Antibody Fv variants modelled against the transcriptional repressor TraM

The surface covered by the binder consisted of two helical stretches and an adjoining loop of the transcriptional repressor TraM from Pararhizobium sp. BT-229. All structures and outcomes were computed, with each mutation's effect inferred from the predicted interface rather than measured.

Target sequence: MNDDKSSVRGENNEACRPCYASMDKVELEALAIEAIKEHRRLFETDQHIYDEWEKVEADPCSPHAVIQALEEQYLARQKRTALQQEELSDVLNALGFIPSVPADIVH

Starting Fv (heavy and light variable domains): VH: QVQLKESGPGLVQPSQTLSLTCTVSGFSLTSYSVNWVRQATGRGLEWMGGVMFDAILAYNSALKSRLTITRDTSKSQVFLKMHSLQSEDTATYYCARLIQEEGAYILAAEAWGQGTTVTVSS VL: DIQMTQSPASLSASLGETVTIECRASEDVDGELAWYQQKPGKSPQLLIYNADTLHTGVPSRFSGSGSGTQYSLKINSLQSEDVASYFCQHYKTLPPTFGGGTKLELK

Here is the predicted structure of the unmutated complex.
């Protein structure tokens, strides 16, 4: 619907943001798969920090400062992960589906 | 017991930001994906987006410019924030847990919250 | 977006009858389709997923069939508790979309 040839202004100087809508679909799917794998690695790290916080929180002898430090670390990581999640969501919308990514080789 | 419960304001004014919370119990947010779905008279059921078990976010492109989904796995909560509300955003908002199948992300919703009704008054 | 068209929009049937509700997708959804039941004032409940798989706890009088763009929900031996609205949903592509619903009444 948009007239890209005569109306495009102001986008040619944006810093380093890929235009996913113009990518070849095979390449975009491969990019999505690799990004999903990277987010799974981030998710596993976040899970380890969550598990540690849960153990420390449940121990009535845990110092308050330790509980707070773990919570702050988890929240800081969630902010970083959220930015990467938003970038991946743009890739997935341009691709039109979420490709299946096997969890491991066990099956 | 698997439970999901939506909470948030029931009445909001146009142009304001909607903030909803889905509190889950009986399962871990790192094991199951959660979607947001809304239901308005005249528009039926509409998938808004979701956060997957591995933290992947997916949005309905029609809503993405004003929609943010986040979660706090330590508190078993999923959040929905939607800016620039209009009267057509009046709906019942549901969160729902998806079926789990290896390698798959967007599947049928097997457990639903009771829903929370949001009215955007003119 | 894939549009889901349900027919009929409403239907009346007697106890013990067999009813069929149809769902047509504007594109091939390759069996990635679910059926939901929604009683008045309640949230939707999953009946069938992957076109023909009965969800745990759903009575066996419900069955799903179809492929490609054409899918059906069949209710054998209609019971009074089956009075509800029924929705199909695909999840093949983003966004997953729902049909407009079929309201089932006794008579």
């Amino acid at each position: 619907m948009n007239d890209d040839k005569s109306s495009v202004r102001g986008e040619n100087n944006e810093a380093c943001r890929p235009c996913y809508a113009s990518m070849d679909k095979v390449e975009l799917e491969a990019l999505a798969i690799e990004a999903i794998k990277e987010h799974r690695r981030l998710f596993e790290t976040d899970q380890h920090i969550y598990d540690e916080w849960e153990k420390v929180e449940a121990d009535p002898c845990s110092p308050h400062a330790v509980i707070q430090a773990l919570e702050e670390q988890y929240l800081a990581r969630q902010k970083r992960t959220a930015l990467q999640q938003e970038e991946l969501s743009d890739v997935l919308n341009a691709l039109g589906f979420i490709p299946s990514v096997p969890a491991d080789i066990v099956h | 017991q698997v439970q999901l419960k939506e909470s948030g304001p029931g009445l909001v004014q146009p142009s304001q930001t909607l903030s909803l919370t889905c509190t889950v119990s009986g399962f871990s947010l790192t094991s199951y994906s959660v979607n947001w779905v809304r239901q308005a008279t005249g528009r039926g059921l509409e998938w808004m987006g979701g956060v997957m078990f591995d933290a992947i976010l997916a949005y309905n492109s029609a809503l993405k410019s004003r929609l943010t989904i986040t979660r706090d796995t330590s508190k078993s909560q999923v959040f929905l924030k939607m800016h620039s509300l209009q009267s057509e955003d009046t709906a019942t908002y549901y969160c729902a847990r998806l079926i789990q199948e290896e390698g798959a992300y967007i599947l049928a919703a097997e457990a639903w919250g009771q829903g929370t009704t949001v009215t955007v008054s003119s | 977006d894939i549009q889901m068209t349900q027919s009929p929009a409403s239907l009346s049937a007697s106890l013990g009858e067999t009813v069929t509700i149809e769902c047509r997708a504007s594109e091939d959804v390759d069996g990635e389709l679910a059926w939901y039941q929604q009683k008045p004032g309640k949230s939707p409940q999953l009946l069938i997923y992957n076109a023909d798989t009965l969800h745990t706890g759903v009575p066996s009088r419900f069955s799903g069939s179809g492929s490609g763009t054409q899918y059906s929900l069949k209710i054998n031996s209609l019971q009074s508790e089956d009075v509800a609205s029924y929705f199909c949903q695909h999840y093949k592509t983003l966004p997953p979309t729902f049909g407009g619903g079929t309201k089932l009444e006794l008579k």

Numbering is sequential along each chain, and residues without a heavy-chain or light-chain label belong to the target. Each mutant was built on, and compared with, the best design so far, termed the template.

The first mutant combined heavy-chain F53→Y/D54→E/I56→V with light-chain T93→S. Heavy-chain F53 grazed R40, heavy-chain D54 formed a salt bridge with it, and heavy-chain I56 packed against I36, H39 and L88; light-chain T93 brushed G96 and F97. Swapping these in was predicted to leave a far weaker binder. No reliable pose emerged, and no single mutation could be blamed.

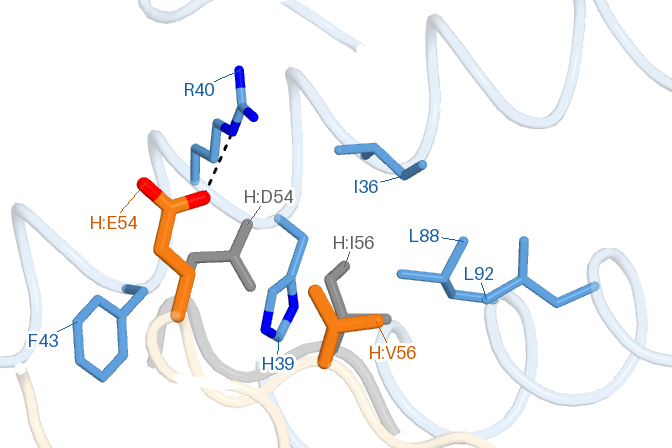
Heavy-chain I56→V and D54→E near I36, H39 and R40, with old side chains gray, new ones orange and target residues blue. In every panel, a dashed line is a polar contact in that particular model; only those that persist from model to model count as bonds in the text.

Heavy-chain F53→I/A55→S/G103→L/Y105→W replaced the residue grazing R40, a backbone hydrogen-bond partner of Q85, another of S100 and V101, and a tyrosine that packed against I36 and I98 while hydrogen-bonding to R40. Relative to the template, the predicted interaction was far weaker. The complex could not be modelled confidently; bulkier side chains may have crowded the target loop.

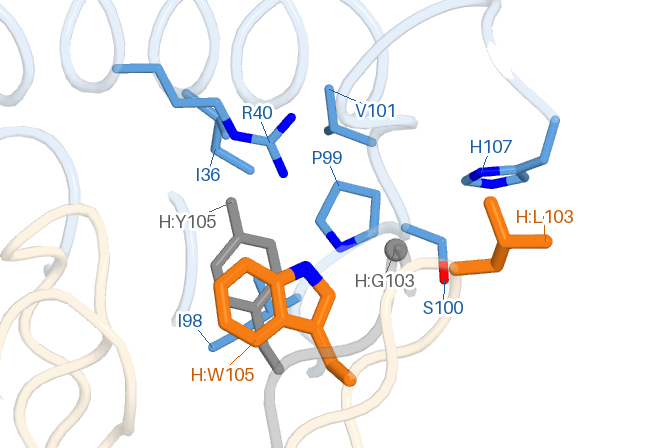
Heavy-chain Y105→W and G103→L laid onto the template's pose, near I36, R40, I98 and S100.

In heavy-chain V51→Q/L57→V/A104→M/Y105→I, the original valine had no steady contact, the leucine packed against Q85, the alanine skimmed S100, and the tyrosine engaged I36, R40 and I98. The mutant produced looser predicted binding. Heavy-chain V57 added a backbone bond to Q85, but heavy-chain I105 reached only I98 and S100. Heavy-chain positions 55, 56 and 103 also lost contacts with Q85, H39 and V101, respectively. The missing aromatic ring plausibly contributed.

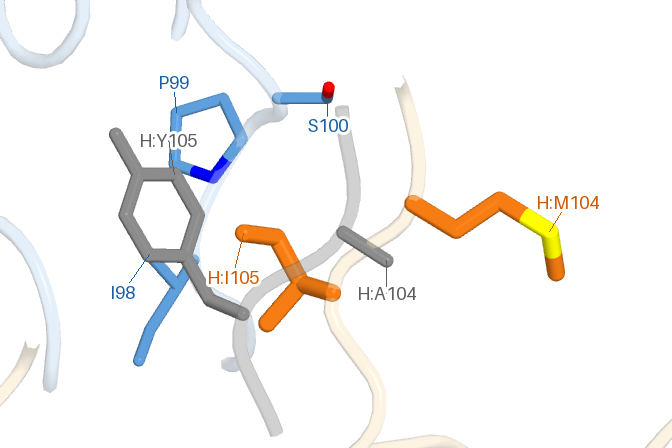
Heavy-chain Y105→I and A104→M near I98, P99 and S100, with the template laid onto the new pose.

Heavy-chain D54→T/L57→I/Y59→H came with light-chain L94→I. Besides the partners of R40 and Q85, this altered a tyrosine contacting E86, S89 and N93, and a light-chain leucine that packed against L92, G96 and F97 and bonded to the G96 backbone. The expected result was a far weaker binder, with no dependable pose. Removing the charge opposite R40 was one possible cause.

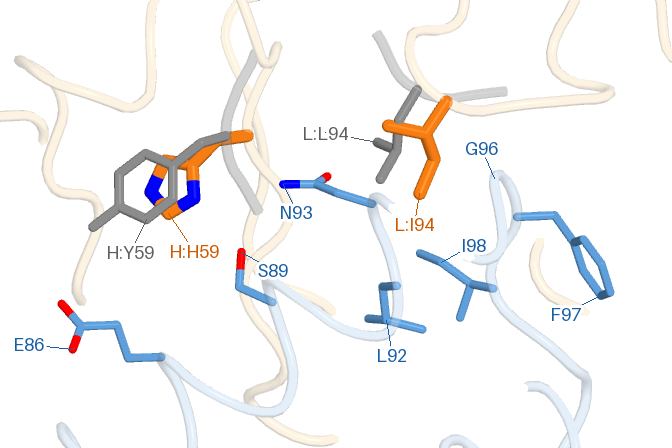
Light-chain L94→I and heavy-chain Y59→H near E86, S89, L92 and F97.

Heavy-chain A55→G removed the methyl group from a residue whose backbone bonded to Q85. The predicted interaction became stronger, and this mutant became the template. The Q85 bond persisted and heavy-chain K64 gained a hydrogen bond to N93, although heavy-chain G103 lost its bond to V101. Glycine may have let the CDR-H2 backbone settle more comfortably against the helices.

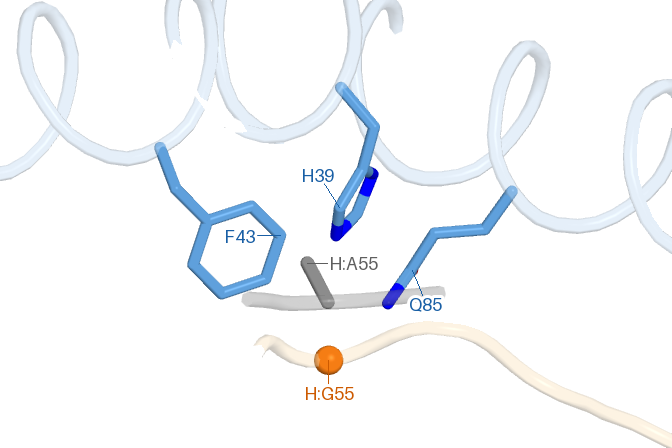
Heavy-chain A55→G beside H39, F43 and Q85.

Heavy-chain A104→S added a hydroxyl where alanine skimmed S100. Compared with the template, it produced roughly equivalent predicted binding and was not retained. Serine made the same marginal contact, apparently finding no useful partner.

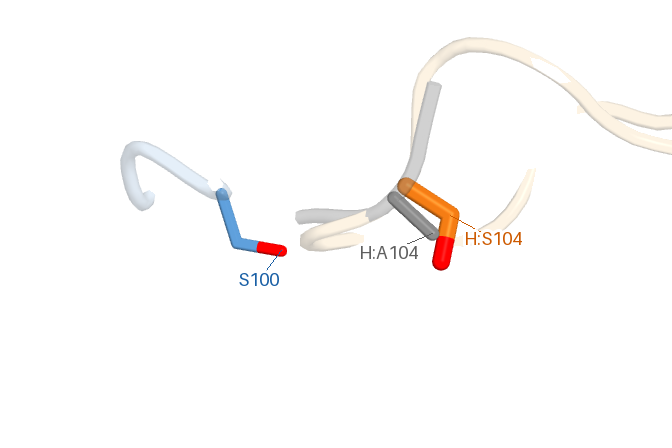
Heavy-chain A104→S beside S100.

Heavy-chain G55→S/I56→V/L57→I, together with light-chain L94→G, altered the residues contacting Q85, the I36/H39/L88 patch and the L92/G96/F97 patch. Swapping them in was predicted to leave a far weaker binder. No pose was credible, perhaps because both patches lost hydrophobic cover at once.

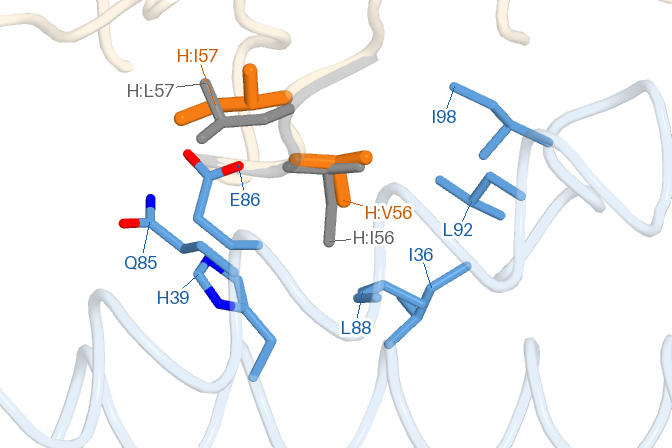
Heavy-chain I56→V and L57→I laid onto the template's pose, near I36, H39, Q85 and L88.

Light-chain G31→D introduced a charge at a CDR-L1 position with no steady target contact. The predicted interaction was neither appreciably stronger nor weaker, and the template was kept. Aspartate also made no steady contact, which probably explained the indifference.

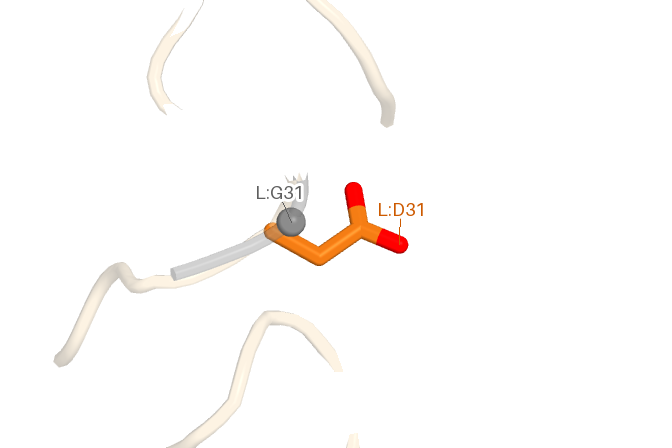
Light-chain G31→D, with no target residue close enough to be drawn.

Heavy-chain I56→R changed only the isoleucine lying against I36, H39 and L88. It produced far looser predicted binding. No trustworthy pose remained, suggesting that a long, charged side chain suited this largely hydrophobic patch poorly.

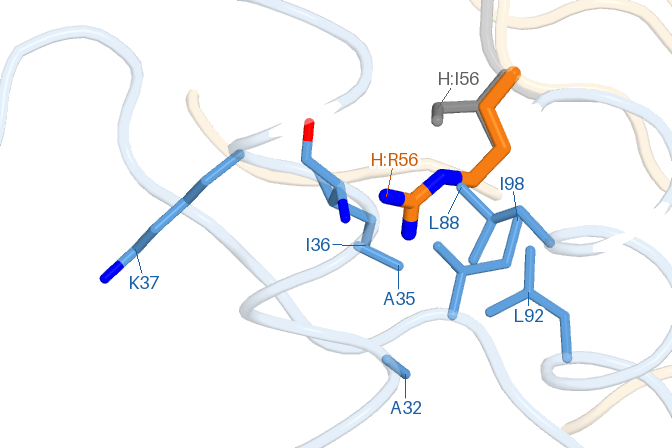
Heavy-chain I56→R laid onto the template's pose, near I36, L88 and L92.

Heavy-chain I56→E/Y105→E/I106→K was paired with light-chain K92→R. The heavy-chain residues had together covered I36, H39, R40, L88 and I98, while the lysine lightly touched F97. These substitutions were expected to leave a far weaker binder. The model found no convincing arrangement, plausibly because burying charges against nonpolar side chains is costly.

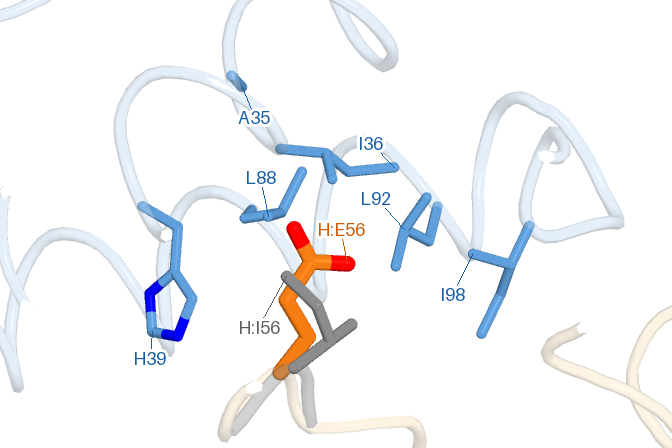
Heavy-chain I56→E laid onto the template's pose, near I36, H39 and L88.

Heavy-chain Y59→S/G103→P/I106→V and light-chain L94→A replaced, in turn, residues contacting E86, S89 and N93; S100; I98; and L92, G96 and F97. Relative to the template, the modelled interaction was far weaker and its geometry uncertain. Smaller side chains or proline's constrained backbone could have been responsible.

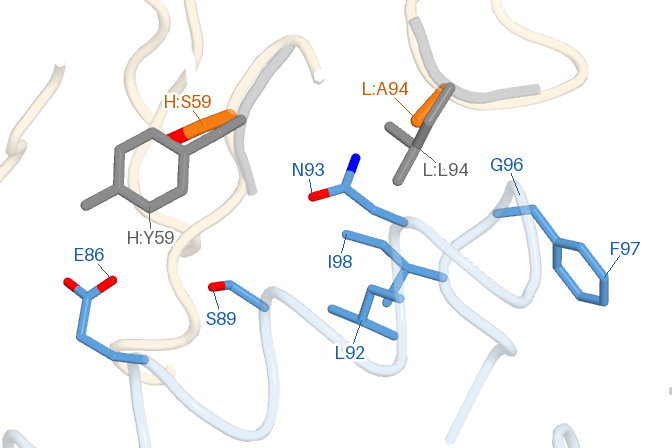
Light-chain L94→A and heavy-chain Y59→S laid onto the template's pose, near E86, S89, L92 and F97.

Light-chain L94→Y alone exchanged the leucine against L92, G96 and F97 for an aromatic residue. It produced far looser predicted binding, without a reliable pose. The site probably required leucine's size and shape, a reading compatible with the earlier isoleucine, glycine and alanine mutants, although those carried other changes.

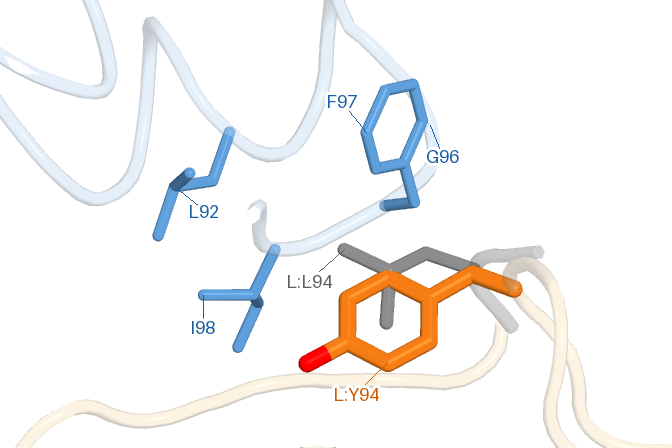
Light-chain L94→Y near L92, G96, F97 and I98.

In heavy-chain V34→I/F53→Y/Y59→L/I106→M, the valine had no steady contact, the phenylalanine grazed R40, the tyrosine engaged E86, S89 and N93, and the isoleucine packed against I98. Swapping these in was predicted to give a stronger binder, and all four entered the template. Heavy-chain Y53 hydrogen-bonded to R40, heavy-chain L59 kept only the backbone bond to N93, heavy-chain M106 still covered I98, and heavy-chain I34 made no steady contact. A backbone bond to H39 passed from heavy-chain D54 to heavy-chain G55, and heavy-chain L57 gained packing against S89. The new R40 bond may have helped, but it was not isolated, and the same tyrosine had appeared in the much poorer first mutant.

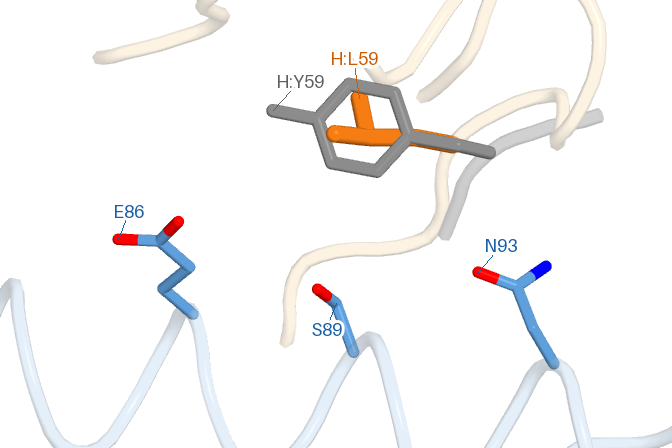
Heavy-chain Y59→L near E86, S89 and N93.

Heavy-chain Y105→I, now on its own, replaced the tyrosine contacting I36, I98 and R40. Relative to the template, the predicted interaction was far weaker. Isoleucine again reached only I98 and S100, while heavy-chain K64 lost its bond to N93 and heavy-chain M106 its packing against I98. Tyrosine's ring and hydroxyl seemingly joined helix and loop in a way that a shorter aliphatic side chain could not.

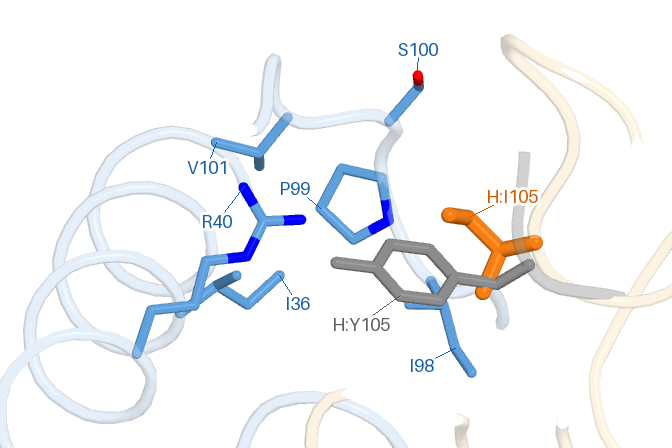
Heavy-chain Y105→I near I36, R40, I98 and S100.

Heavy-chain I56→S put a small polar residue in place of the isoleucine against I36, H39 and L88. It produced far looser predicted binding and no confident placement. Together with the arginine result, this suggested that the patch needed a substantial nonpolar side chain.

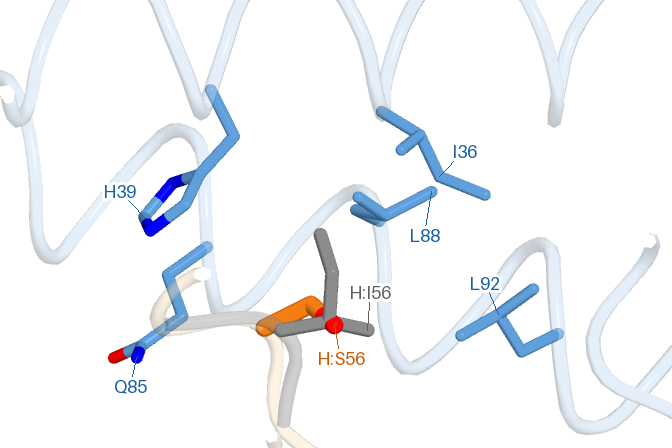
Heavy-chain I56→S laid onto the template's pose, near I36, H39 and L88.

Heavy-chain D54→E lengthened the acidic residue that packed against R40 and formed a salt bridge with it. The swap was predicted to leave a weaker binder and was not adopted. Glutamate kept both interactions and added a backbone bond to H39, but heavy-chain Y53 lost its bond to R40 and heavy-chain M106 its packing against I98. The extra methylene may have unsettled the neighbouring contacts.

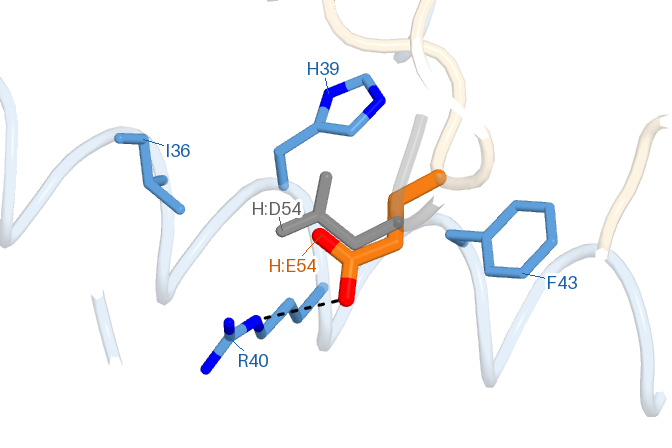
Heavy-chain D54→E near I36, H39, R40 and F43.

The best design overall carried heavy-chain V34→I/F53→Y/A55→G/Y59→L/I106→M. Its interface was modelled confidently, and its predicted binding was far stronger than that of the starting Fv.

Final sequence: VH: QVQLKESGPGLVQPSQTLSLTCTVSGFSLTSYSINWVRQATGRGLEWMGGVMYDGILALNSALKSRLTITRDTSKSQVFLKMHSLQSEDTATYYCARLIQEEGAYMLAAEAWGQGTTVTVSS VL: DIQMTQSPASLSASLGETVTIECRASEDVDGELAWYQQKPGKSPQLLIYNADTLHTGVPSRFSGSGSGTQYSLKINSLQSEDVASYFCQHYKTLPPTFGGGTKLELK

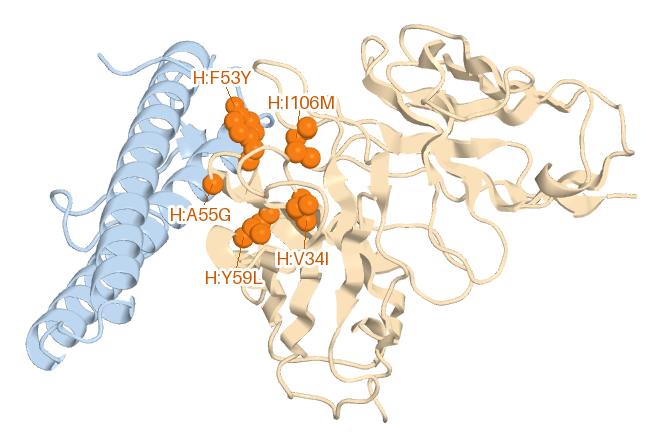
The final complex, with the target pale blue, the binder pale orange and side chains differing from the start shown as orange spheres.

The predictions favored three hydrophobic anchors: isoleucine at heavy-chain 56 against I36, H39 and L88, tyrosine at heavy-chain 105 across I36 and I98, and leucine at light-chain 94 against L92, G96 and F97. At R40 they preferred aspartate to glutamate at heavy-chain 54, with the tyrosines at heavy-chain 53 and 105 supplying hydrogen bonds. They also favored glycine over alanine at heavy-chain 55, whose backbone met H39 and Q85. Heavy-chain M106 against I98 and heavy-chain K64 against S89, D90 and N93 supported the interface, although neither was tested alone. The changes to avoid were charged or small polar residues at heavy-chain 56, a shorter aliphatic residue at heavy-chain 105, a bulky aromatic one at light-chain 94, and extra length in the acid facing R40.